# Reading a nanobody interface on a Campylobacter integrase domain, one replacement at a time

The residue to look at first on this target is a tyrosine set between two lysines on a strand. It offers a binder an aromatic face in a strongly positive neighbourhood, and a helix beside it supplies isoleucines and a leucine. The target is an integrase DNA-binding domain-containing protein from Campylobacter, possibly one domain of a longer chain, and the binder is a nanobody.

Nobody measured binding here: the structures and the effects described below all came out of a structure prediction model.

Target sequence: MSNIAKTFLQDRDIKKLIPKERQHKRAVGNPKELYIFVNPKGTKTFSLKYKPSTYDKEQYIKIGQWRENIFTTQIARQKAIQILIEINNGKDIHTLRDEKR

Starting nanobody sequence: QVQLQESGGGLVQAGGSLRLSCAASGSISGDNPVGWYRQAPGKQREFVAISYGELTYYAGSVKGRFTISRDNAKNTVYLQMNSLEPEDTAVYYCNVFEGNRFYWGQGTQVTVSA

Predicted complex (target, then binder):
Amino acid sequence: MSNIAKTFLQDRDIKKLIPKERQHKRAVGNPKELYIFVNPKGTKTFSLKYKPSTYDKEQYIKIGQWRENIFTTQIARQKAIQILIEINNGKDIHTLRDEKR
Amino acid sequence: QVQLQESGGGLVQAGGSLRLSCAASGSISGDNPVGWYRQAPGKQREFVAISYGELTYYAGSVKGRFTISRDNAKNTVYLQMNSLEPEDTAVYYCNVFEGNRFYWGQGTQVTVSA
Repeated sequence: MSNIAKTFLQDRDIKKLIPKERQHKRAVGNPKELYIFVNPKGTKTFSLKYKPSTYDKEQYIKIGQWRENIFTTQIARQKAIQILIEINNGKDIHTLRDEKR
Repeated sequence: QVQLQESGGGLVQAGGSLRLSCAASGSISGDNPVGWYRQAPGKQREFVAISYGELTYYAGSVKGRFTISRDNAKNTVYLQMNSLEPEDTAVYYCNVFEGNRFYWGQGTQVTVSA
């Protein structure tokens, strides 16, 4: 019997993600909408998957670049929750990212 | 699709307490962010509390007075409100983040009299 399957990625798992020829993503989990994007040049960026009620397509809200011991999965999860709070405080996703109006 | 129903609101004297409930029709888990928001007449909806896993956050105006909790077996989220003040008067809404989107209840009225 193998060990219990990992439900959420940890910082050591993100560290092991290998760049590919194209950008790829992995679910980080906790929340399940948290993702990590790996660019071909090796940068790794957390994003939150969100579908606005007024728009038909899912979006990825950029949270920040993973950096070992500096911008961790715990920080990304805390910031993801702050984004959810801001969305419901009368701001939409475009307002949260910049002031383009 | 998740349906939410708030209950437990009412009229209470300043300094009193109320416990709000938010019952969900579908399963919610510790992996689903759940929150409470409120809207007073003529004001914008504002954040009150959010719970996700072991993380909880409160608006500064309610920290130390309000407590969010959940009973996963009953698919229910609670907001215990203590030391209520007239400025806490509002319609209180719960929500859950599921399937990349938010689902909201219809709200329950809380009125705090001096």

Residues are numbered sequentially along each chain, so the nanobody numbers do not follow an antibody scheme. The tyrosine is the target's Tyr50, flanked by Lys49 and Lys51. In the starting model, the nanobody's third loop (CDR3) covered it with Phe97, Asn100 and Phe102, while Glu98 formed a salt bridge with the target's Lys32. The first two loops (CDR1 and CDR2) lay mostly along the helix, around the target's Ile81. Each trial below was compared with the incumbent, meaning the best design up to that point.

## Trial 1: aspartate 31 to glycine, with phenylalanine 97 to tyrosine

In the starting design, Asp31 in CDR1 touched the target's Phe8, and Phe97 in CDR3 lay against the target's Glu33, Tyr50 and Leu84. Replacing both together brought a large predicted loss, and the incumbent stayed. The model did not settle on a reliable placement, so there are no new contacts to read. Glycine removed a charged side chain and tyrosine added a hydroxyl, but the pair alone cannot say which mattered.

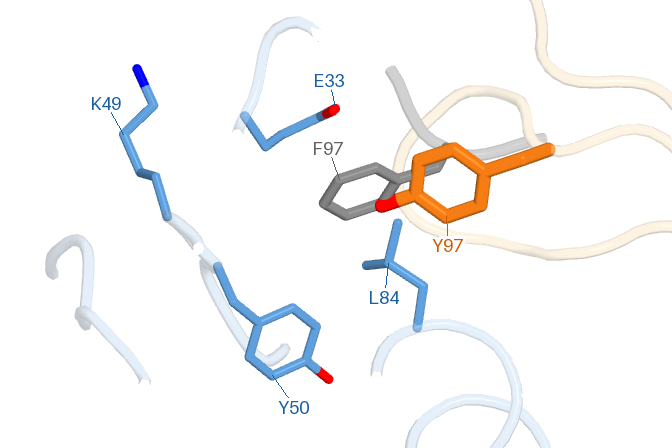
Close-up of phenylalanine 97 to tyrosine, old side chain gray and new one orange, with the target's Glu33, Lys49, Tyr50 and Leu84 in blue. In every panel, a dashed line is a polar contact in that particular model; the text follows the consensus of the predictions, so the two can differ.

## Trial 2: phenylalanine 102 to tyrosine

Phe102, also in CDR3, sat among the target's Tyr50, Leu84, Ile87 and Asn88. The predicted effect of this replacement was strongly negative, and the starting design remained the incumbent. No dependable pose emerged. The two side chains differ only by a hydroxyl, so a likely reason is that this mostly nonpolar pocket had no good place for the extra polar group.

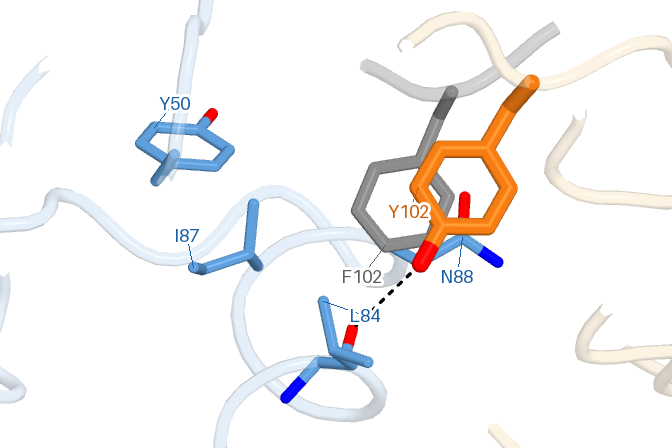
Close-up of phenylalanine 102 to tyrosine, with the target's Tyr50, Leu84, Ile87 and Asn88.

## Trial 3: leucine 55 to phenylalanine, with asparagine 100 to arginine

Leu55 in CDR2 only grazed the target's Gln78. Asn100 did much more: it lay on the target's Lys49 and Tyr50, shared a backbone-to-backbone hydrogen bond with Lys51, and formed another hydrogen bond with Glu58. Together, the two replacements were predicted to be very harmful, and the incumbent was kept. The binding mode was not modelled with confidence. An arginine near two target lysines would probably meet charge repulsion, though the larger side chain at 55 may have contributed.

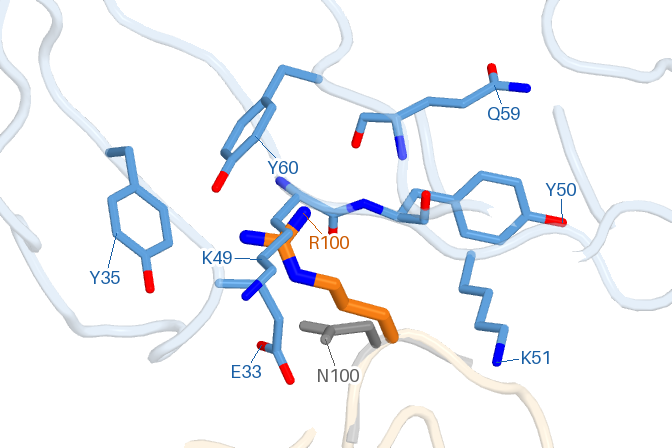
Close-up of asparagine 100 to arginine, laid onto the earlier design's pose, with the target's Glu33, Tyr35, Lys49, Tyr50, Lys51, Gln59 and Tyr60.

## Trial 4: proline 33 to serine

Pro33 in CDR1 rested on the target's Pro31, Ile81 and Leu84, a nonpolar trio. Serine here was expected to reduce affinity severely, so the incumbent did not change. Again the model gave no trustworthy arrangement. Serine is smaller and polar, and it probably could not replace the nonpolar contact that proline had provided.

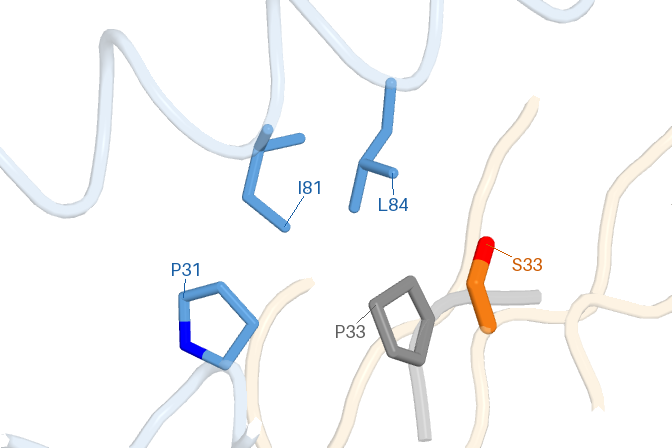
Close-up of proline 33 to serine, with the target's Pro31, Ile81 and Leu84.

## Trial 5: phenylalanine 97 to tyrosine

This trial tested one half of the first pair by itself. Phe97 still lay against the target's Glu33, Tyr50 and Leu84 in the incumbent. The result was another large predicted loss, with the starting design retained and no reliable pose. Tyrosine at 97 was therefore enough to cause a severe loss without any change at 31. The added hydroxyl, the only chemical difference, is the likely culprit.

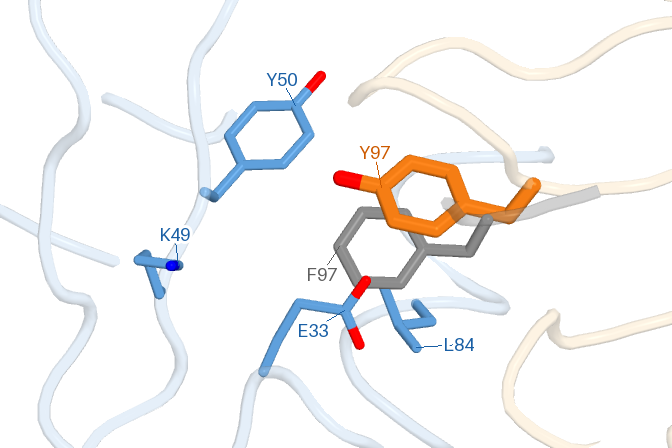
Close-up of phenylalanine 97 to tyrosine, with the target's Glu33, Lys49, Tyr50 and Leu84.

## Trial 6: isoleucine 50 to tyrosine

Ile50 in CDR2 contacted two target isoleucines, Ile81 and Ile85. Tyrosine was predicted to be harmful, though less drastically than the changes before it, and the incumbent held. Tyr50 of the nanobody kept both isoleucine contacts and gained a hydrogen bond to the target's Asn88. Meanwhile, the backbone hydrogen bond from the nanobody's Phe47 to the target's Asn89 disappeared. The bulkier ring may have disturbed its surroundings, at a cost the new bond did not cover.

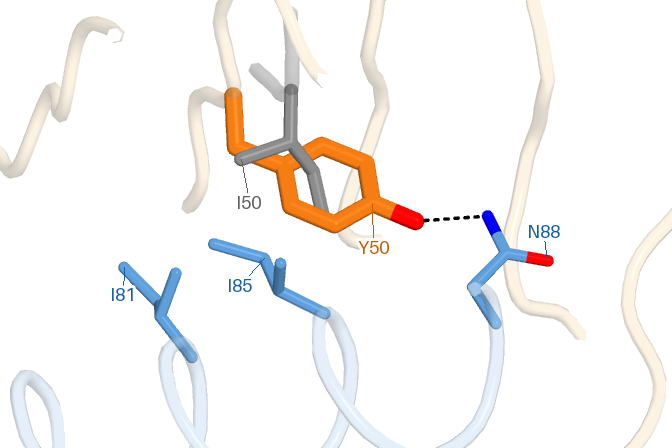
Close-up of isoleucine 50 to tyrosine, with the target's Ile81, Ile85 and Asn88.

## Trial 7: phenylalanine 97 to arginine

The same Phe97, with its contacts to the target's Glu33, Tyr50 and Leu84, was next exchanged for a long, positively charged side chain. The predicted effect was close to neutral, and the incumbent stayed in place. The whole pose shifted, however. Arg97 now lay on the target's Asn88, Pro33 lost its contacts with Pro31 and Leu84, and the framework residues Tyr37 and Arg45 picked up hydrogen bonds to the backbone of Ile85 and to Asn89, respectively. Those framework contacts may have offset what was lost, so this says little about arginine in the original pose.

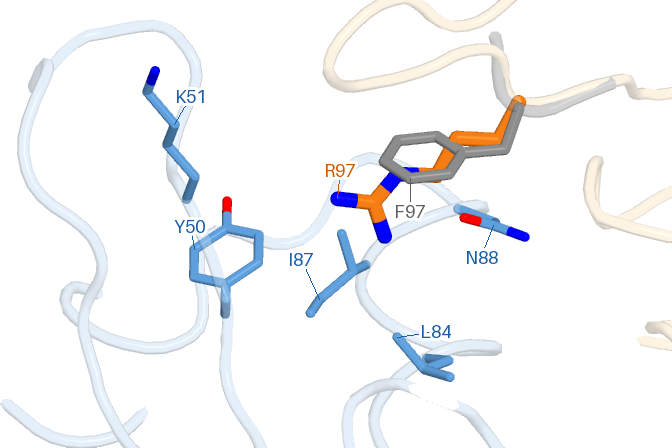
Close-up of phenylalanine 97 to arginine, with the old binder laid onto the new pose and the target's Tyr50, Lys51, Leu84, Ile87 and Asn88.

## Trial 8: asparagine 95 to threonine

Asn95, at the start of CDR3, made only marginal contact with the target's Asn88. Even so, threonine produced a large predicted loss, the incumbent survived, and no confident placement was found. So slight a contact does not explain so big an effect. The residue may matter more to the shape of the loop than to the target, but that is a guess.

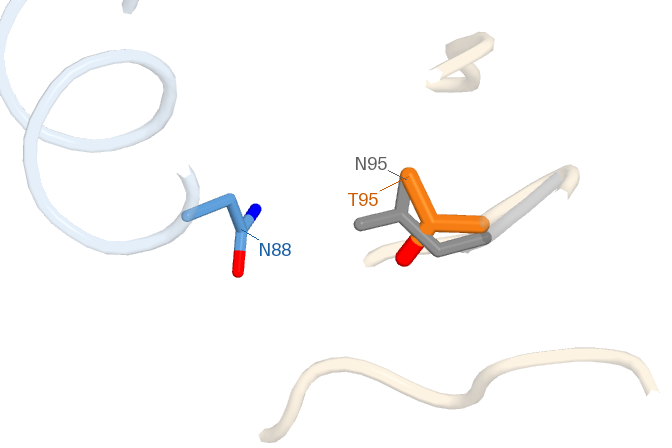
Close-up of asparagine 95 to threonine, laid onto the earlier design's pose, with the target's Asn88.

## Trial 9: tyrosine 52 to tryptophan

Tyr52 in CDR2 was well connected: it had hydrogen bonds to both the side chain and the backbone of the target's Asn30, and it touched Asn30, Pro31 and Ile81. Tryptophan was predicted to be harmless but no improvement, leaving the incumbent as it was. Trp52 kept one hydrogen bond to Asn30 and added contact with the target's Arg77, which Leu55 also reached. In exchange, Asn100 lost its contact with Tyr50, and Phe102 lost its contact with Ile87. These gains and losses plausibly cancelled out.

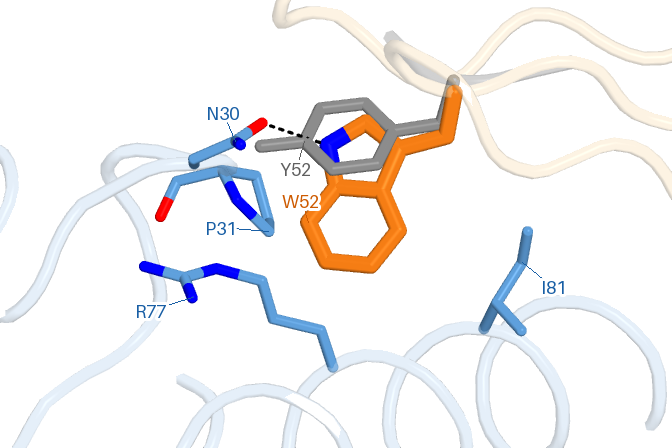
Close-up of tyrosine 52 to tryptophan, with the target's Asn30, Pro31, Arg77 and Ile81.

## Trial 10: asparagine 95 to leucine

Asn95, still barely in reach of the target's Asn88, was tried with a nonpolar side chain. A severe loss was predicted once more; the incumbent was unchanged and the pose unreliable. Threonine and leucine differ in polarity, yet both failed in the model. What they share is the loss of asparagine's amide, which may be what the position needs, although the contacts do not show why.

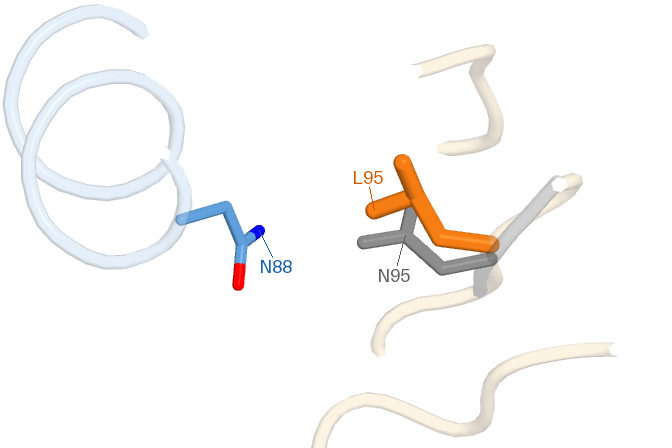
Close-up of asparagine 95 to leucine, laid onto the earlier design's pose, with the target's Asn88.

## Trial 11: phenylalanine 97 to tryptophan, with phenylalanine 102 to methionine

Both CDR3 phenylalanines changed at once. Phe97 had covered the target's Glu33, Tyr50 and Leu84, and Phe102 had covered Tyr50, Leu84, Ile87 and Asn88. The pair was expected to reduce affinity sharply, and the starting design went forward again. With no dependable pose, the two effects cannot be separated. Both new side chains are largely nonpolar, so nonpolar character alone was apparently not enough; size and shape probably counted too.

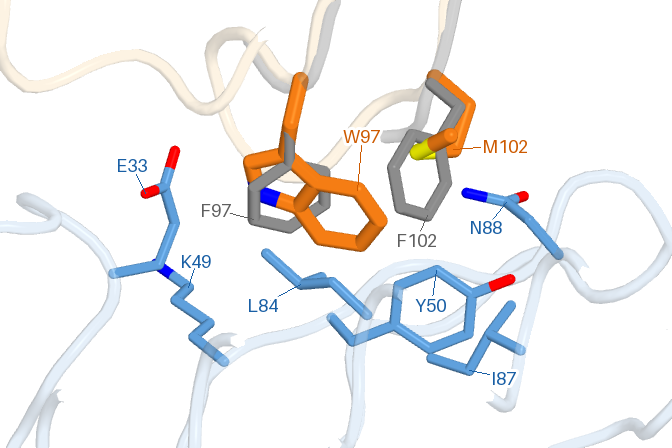
Close-up of phenylalanine 97 to tryptophan and phenylalanine 102 to methionine, laid onto the earlier design's pose, with the target's Glu33, Lys49, Tyr50, Leu84, Ile87 and Asn88.

## Trial 12: arginine 101 to proline

Arg101 looked like a liability, since its positive charge sat close to that of the target's Lys51. Removing the charge with proline nevertheless gave a large predicted loss, and the incumbent was kept. The model offered no reliable arrangement. Proline's rigid ring restricts the backbone, which could have upset the loop, so the trial does not show that the arginine's charge was useful.

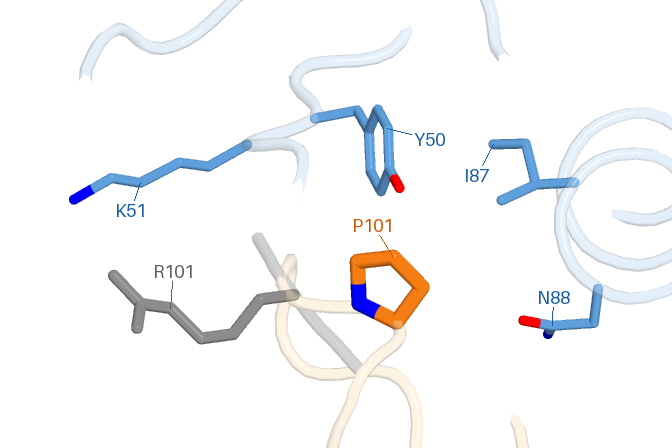
Close-up of arginine 101 to proline, laid onto the earlier design's pose, with the target's Tyr50, Lys51, Ile87 and Asn88.

## Trial 13: isoleucine 50 to valine

Ile50, on the target's Ile81 and Ile85, was shortened by one carbon. The predicted effect was negative, a plain loss rather than a collapse, and the incumbent remained. Val50 still touched both isoleucines, and Asn95 gained a hydrogen bond to the target's Asn88. The smaller side chain probably filled the space between the isoleucines less well.

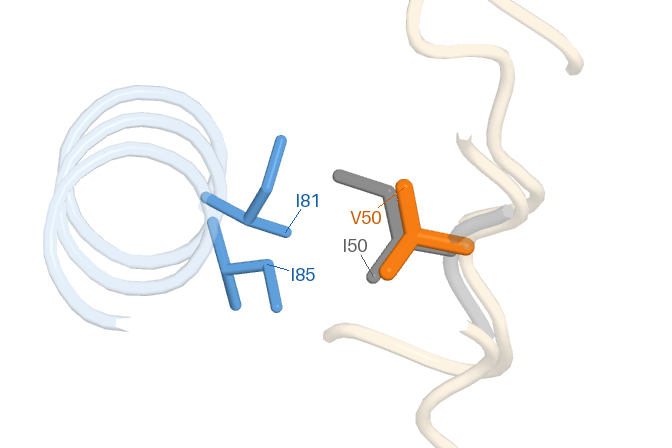
Close-up of isoleucine 50 to valine, with the target's Ile81 and Ile85.

## Trial 14: tyrosine 52 to serine

Here Tyr52, with its two hydrogen bonds to the target's Asn30 and its contacts with Asn30, Pro31 and Ile81, gave way to a much smaller residue. A large predicted gain followed, and this design became the new incumbent. Ser52 touched only Ile81, and both hydrogen bonds were gone. The contact list therefore does not explain the improvement. The tyrosine may have carried a cost that contacts do not reveal.

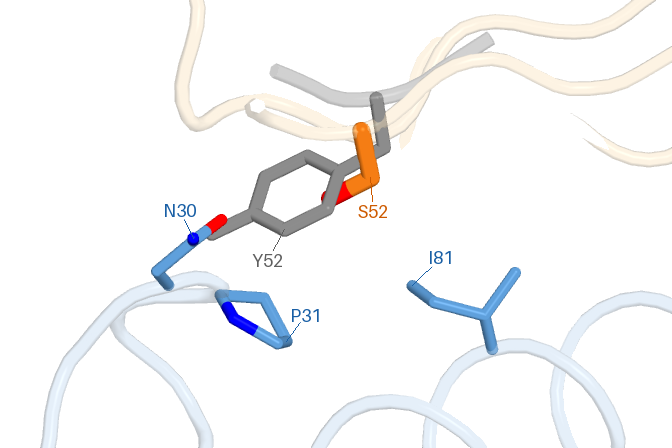
Close-up of tyrosine 52 to serine, with the target's Asn30, Pro31 and Ile81.

## Trial 15: phenylalanine 97 to leucine

Now on the Ser52 background, Phe97 still lay against the target's Glu33, Tyr50 and Leu84. Leucine was predicted to be very harmful, so the Ser52 design stayed the incumbent. No confident pose was available. Leucine is nonpolar but lacks an aromatic ring, which suggests that the ring itself was valuable beside the target's tyrosine.

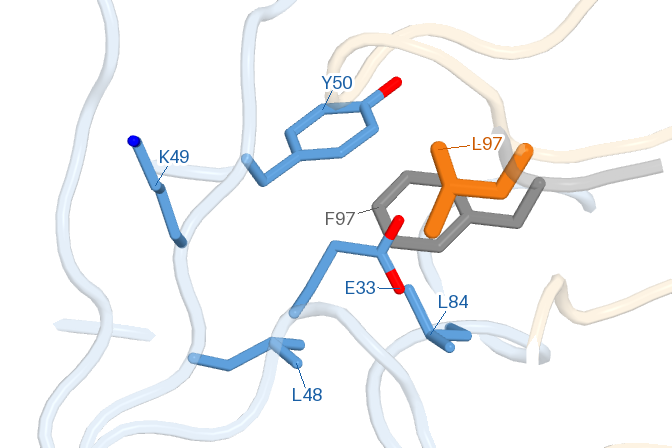
Close-up of phenylalanine 97 to leucine, with the target's Glu33, Leu48, Lys49, Tyr50 and Leu84.

## Trial 16: phenylalanine 102 to lysine

Phe102 had its usual neighbours, the target's Tyr50, Leu84, Ile87 and Asn88. Lysine brought a large predicted loss, and the incumbent stood. Lys102 kept contact only with Ile87, adding a hydrogen bond to its backbone. Elsewhere, Asp31 gained contacts with the target's Lys32, but Pro33 lost Ile81 and Phe47 lost its backbone hydrogen bond to Asn89. A charged chain was probably a poor substitute for an aromatic ring in this nonpolar pocket.

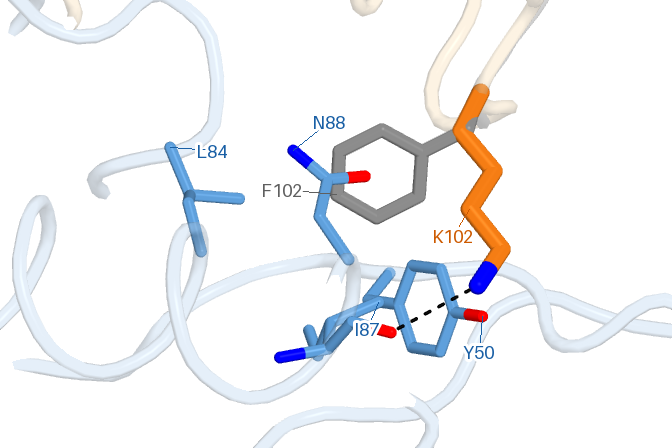
Close-up of phenylalanine 102 to lysine, with the target's Tyr50, Leu84, Ile87 and Asn88.

## Trial 17: aspartate 31 to serine, with tyrosine 57 to methionine

In the incumbent, Asp31 touched the target's Asn30, and Tyr57 in CDR2 touched Ile81. The pair was expected to enhance affinity, a clear gain, and became the new incumbent. Ser31 contacted Phe8 as well as Asn30. Met57 reached Gln78, Ile81, Gln82 and Ile85. Methionine's flexible, nonpolar chain plausibly suited this stretch of helix, but this trial alone could not divide the credit.

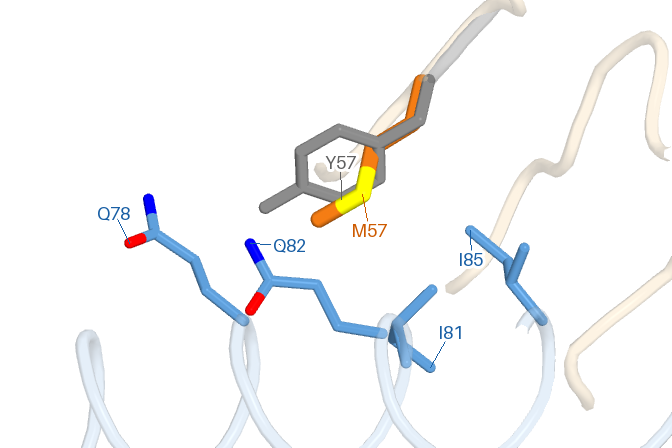
Close-up of tyrosine 57 to methionine, with the target's Gln78, Ile81, Gln82 and Ile85.

## Trial 18: asparagine 100 to alanine

Asn100 lay on the target's Lys49 and Tyr50, with backbone hydrogen bonds to Glu33 and Lys51 and a further hydrogen bond to Glu58. Alanine was predicted to be helpful, another clear gain, and the design was carried forward. Ala100 kept both backbone hydrogen bonds and the contacts with Lys49 and Tyr50, and it added contact with Lys51. Only the bond to Glu58 was lost. Most of this residue's value apparently lay in its backbone, with the polar side chain dispensable.

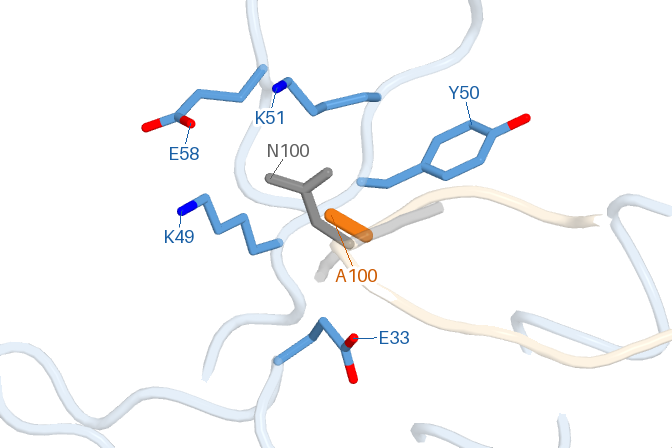
Close-up of asparagine 100 to alanine, with the target's Glu33, Lys49, Tyr50, Lys51 and Glu58.

## Trial 19: serine 31 to aspartate

This replacement restored the original residue at 31, where Ser31 touched the target's Asn30. The predicted effect was neutral, and the incumbent was retained. Asp31 made the same contact with Asn30. Since either residue served about equally well, most of the gain in the earlier paired trial probably came from methionine 57.

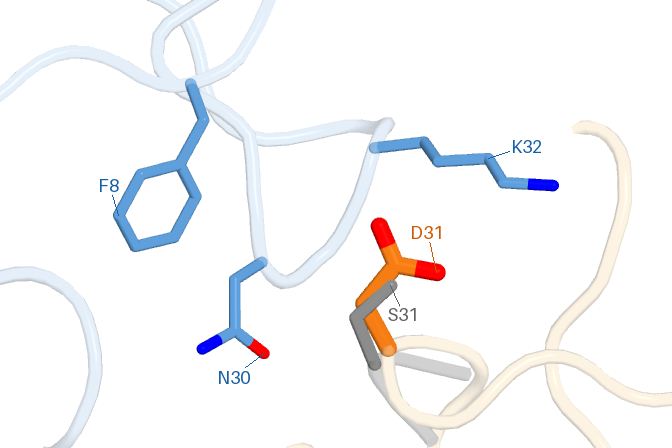
Close-up of serine 31 to aspartate, with the target's Phe8, Asn30 and Lys32.

## The best design

The best design overall was the one from trial 18. It carried Ser31, Ser52, Met57 and Ala100, and it was predicted to be far better than the starting nanobody, with a confidently modelled interface.

Final nanobody sequence: QVQLQESGGGLVQAGGSLRLSCAASGSISGSNPVGWYRQAPGKQREFVAISSGELTMYAGSVKGRFTISRDNAKNTVYLQMNSLEPEDTAVYYCNVFEGARFYWGQGTQVTVSA

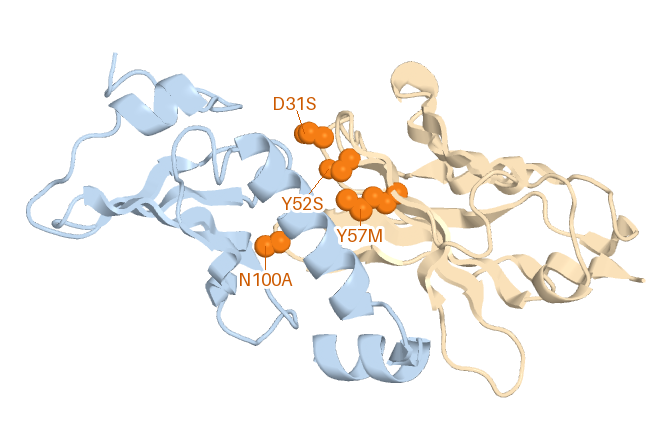
The whole final complex, with the target in pale blue, the binder in pale orange, and the side chains that differ from the start shown as orange spheres.

## What this target wants from a binder

The predictions favored a CDR3 that placed phenylalanine at both 97 and 102, around the target's Tyr50 and Leu84. At 97, tyrosine and leucine each brought severe losses, and arginine broke even only in a shifted pose. At 102, tyrosine and lysine did badly. Tryptophan at 97 and methionine at 102 failed as a pair, so neither has been judged alone.

Between those rings, position 100 favored a small side chain that left the backbone hydrogen bonds to the target's Glu33 and Lys51 intact. Arginine there is a poor bet beside the lysines, although it was tried only together with a change at 55. Glu98, paired with the target's Lys32, was never varied, but its opposite charge makes it sensible to keep.

Along the helix, the predictions favored nonpolar side chains that fit closely: proline at 33, isoleucine at 50 and, most probably, methionine at 57. Serine at 33 was costly, and at 50 both a smaller and a bulkier residue lost ground. Position 52 went the other way. Serine was strongly favored over tyrosine, while tryptophan was no better than tyrosine, so more contact was not a reliable guide there. Position 31 accepted serine or aspartate equally.

Finally, the predictions advise caution at positions whose contacts look unimportant. Asn95 barely met the target, and Arg101 sat near a like charge, yet every replacement tried at either position was predicted to be very harmful.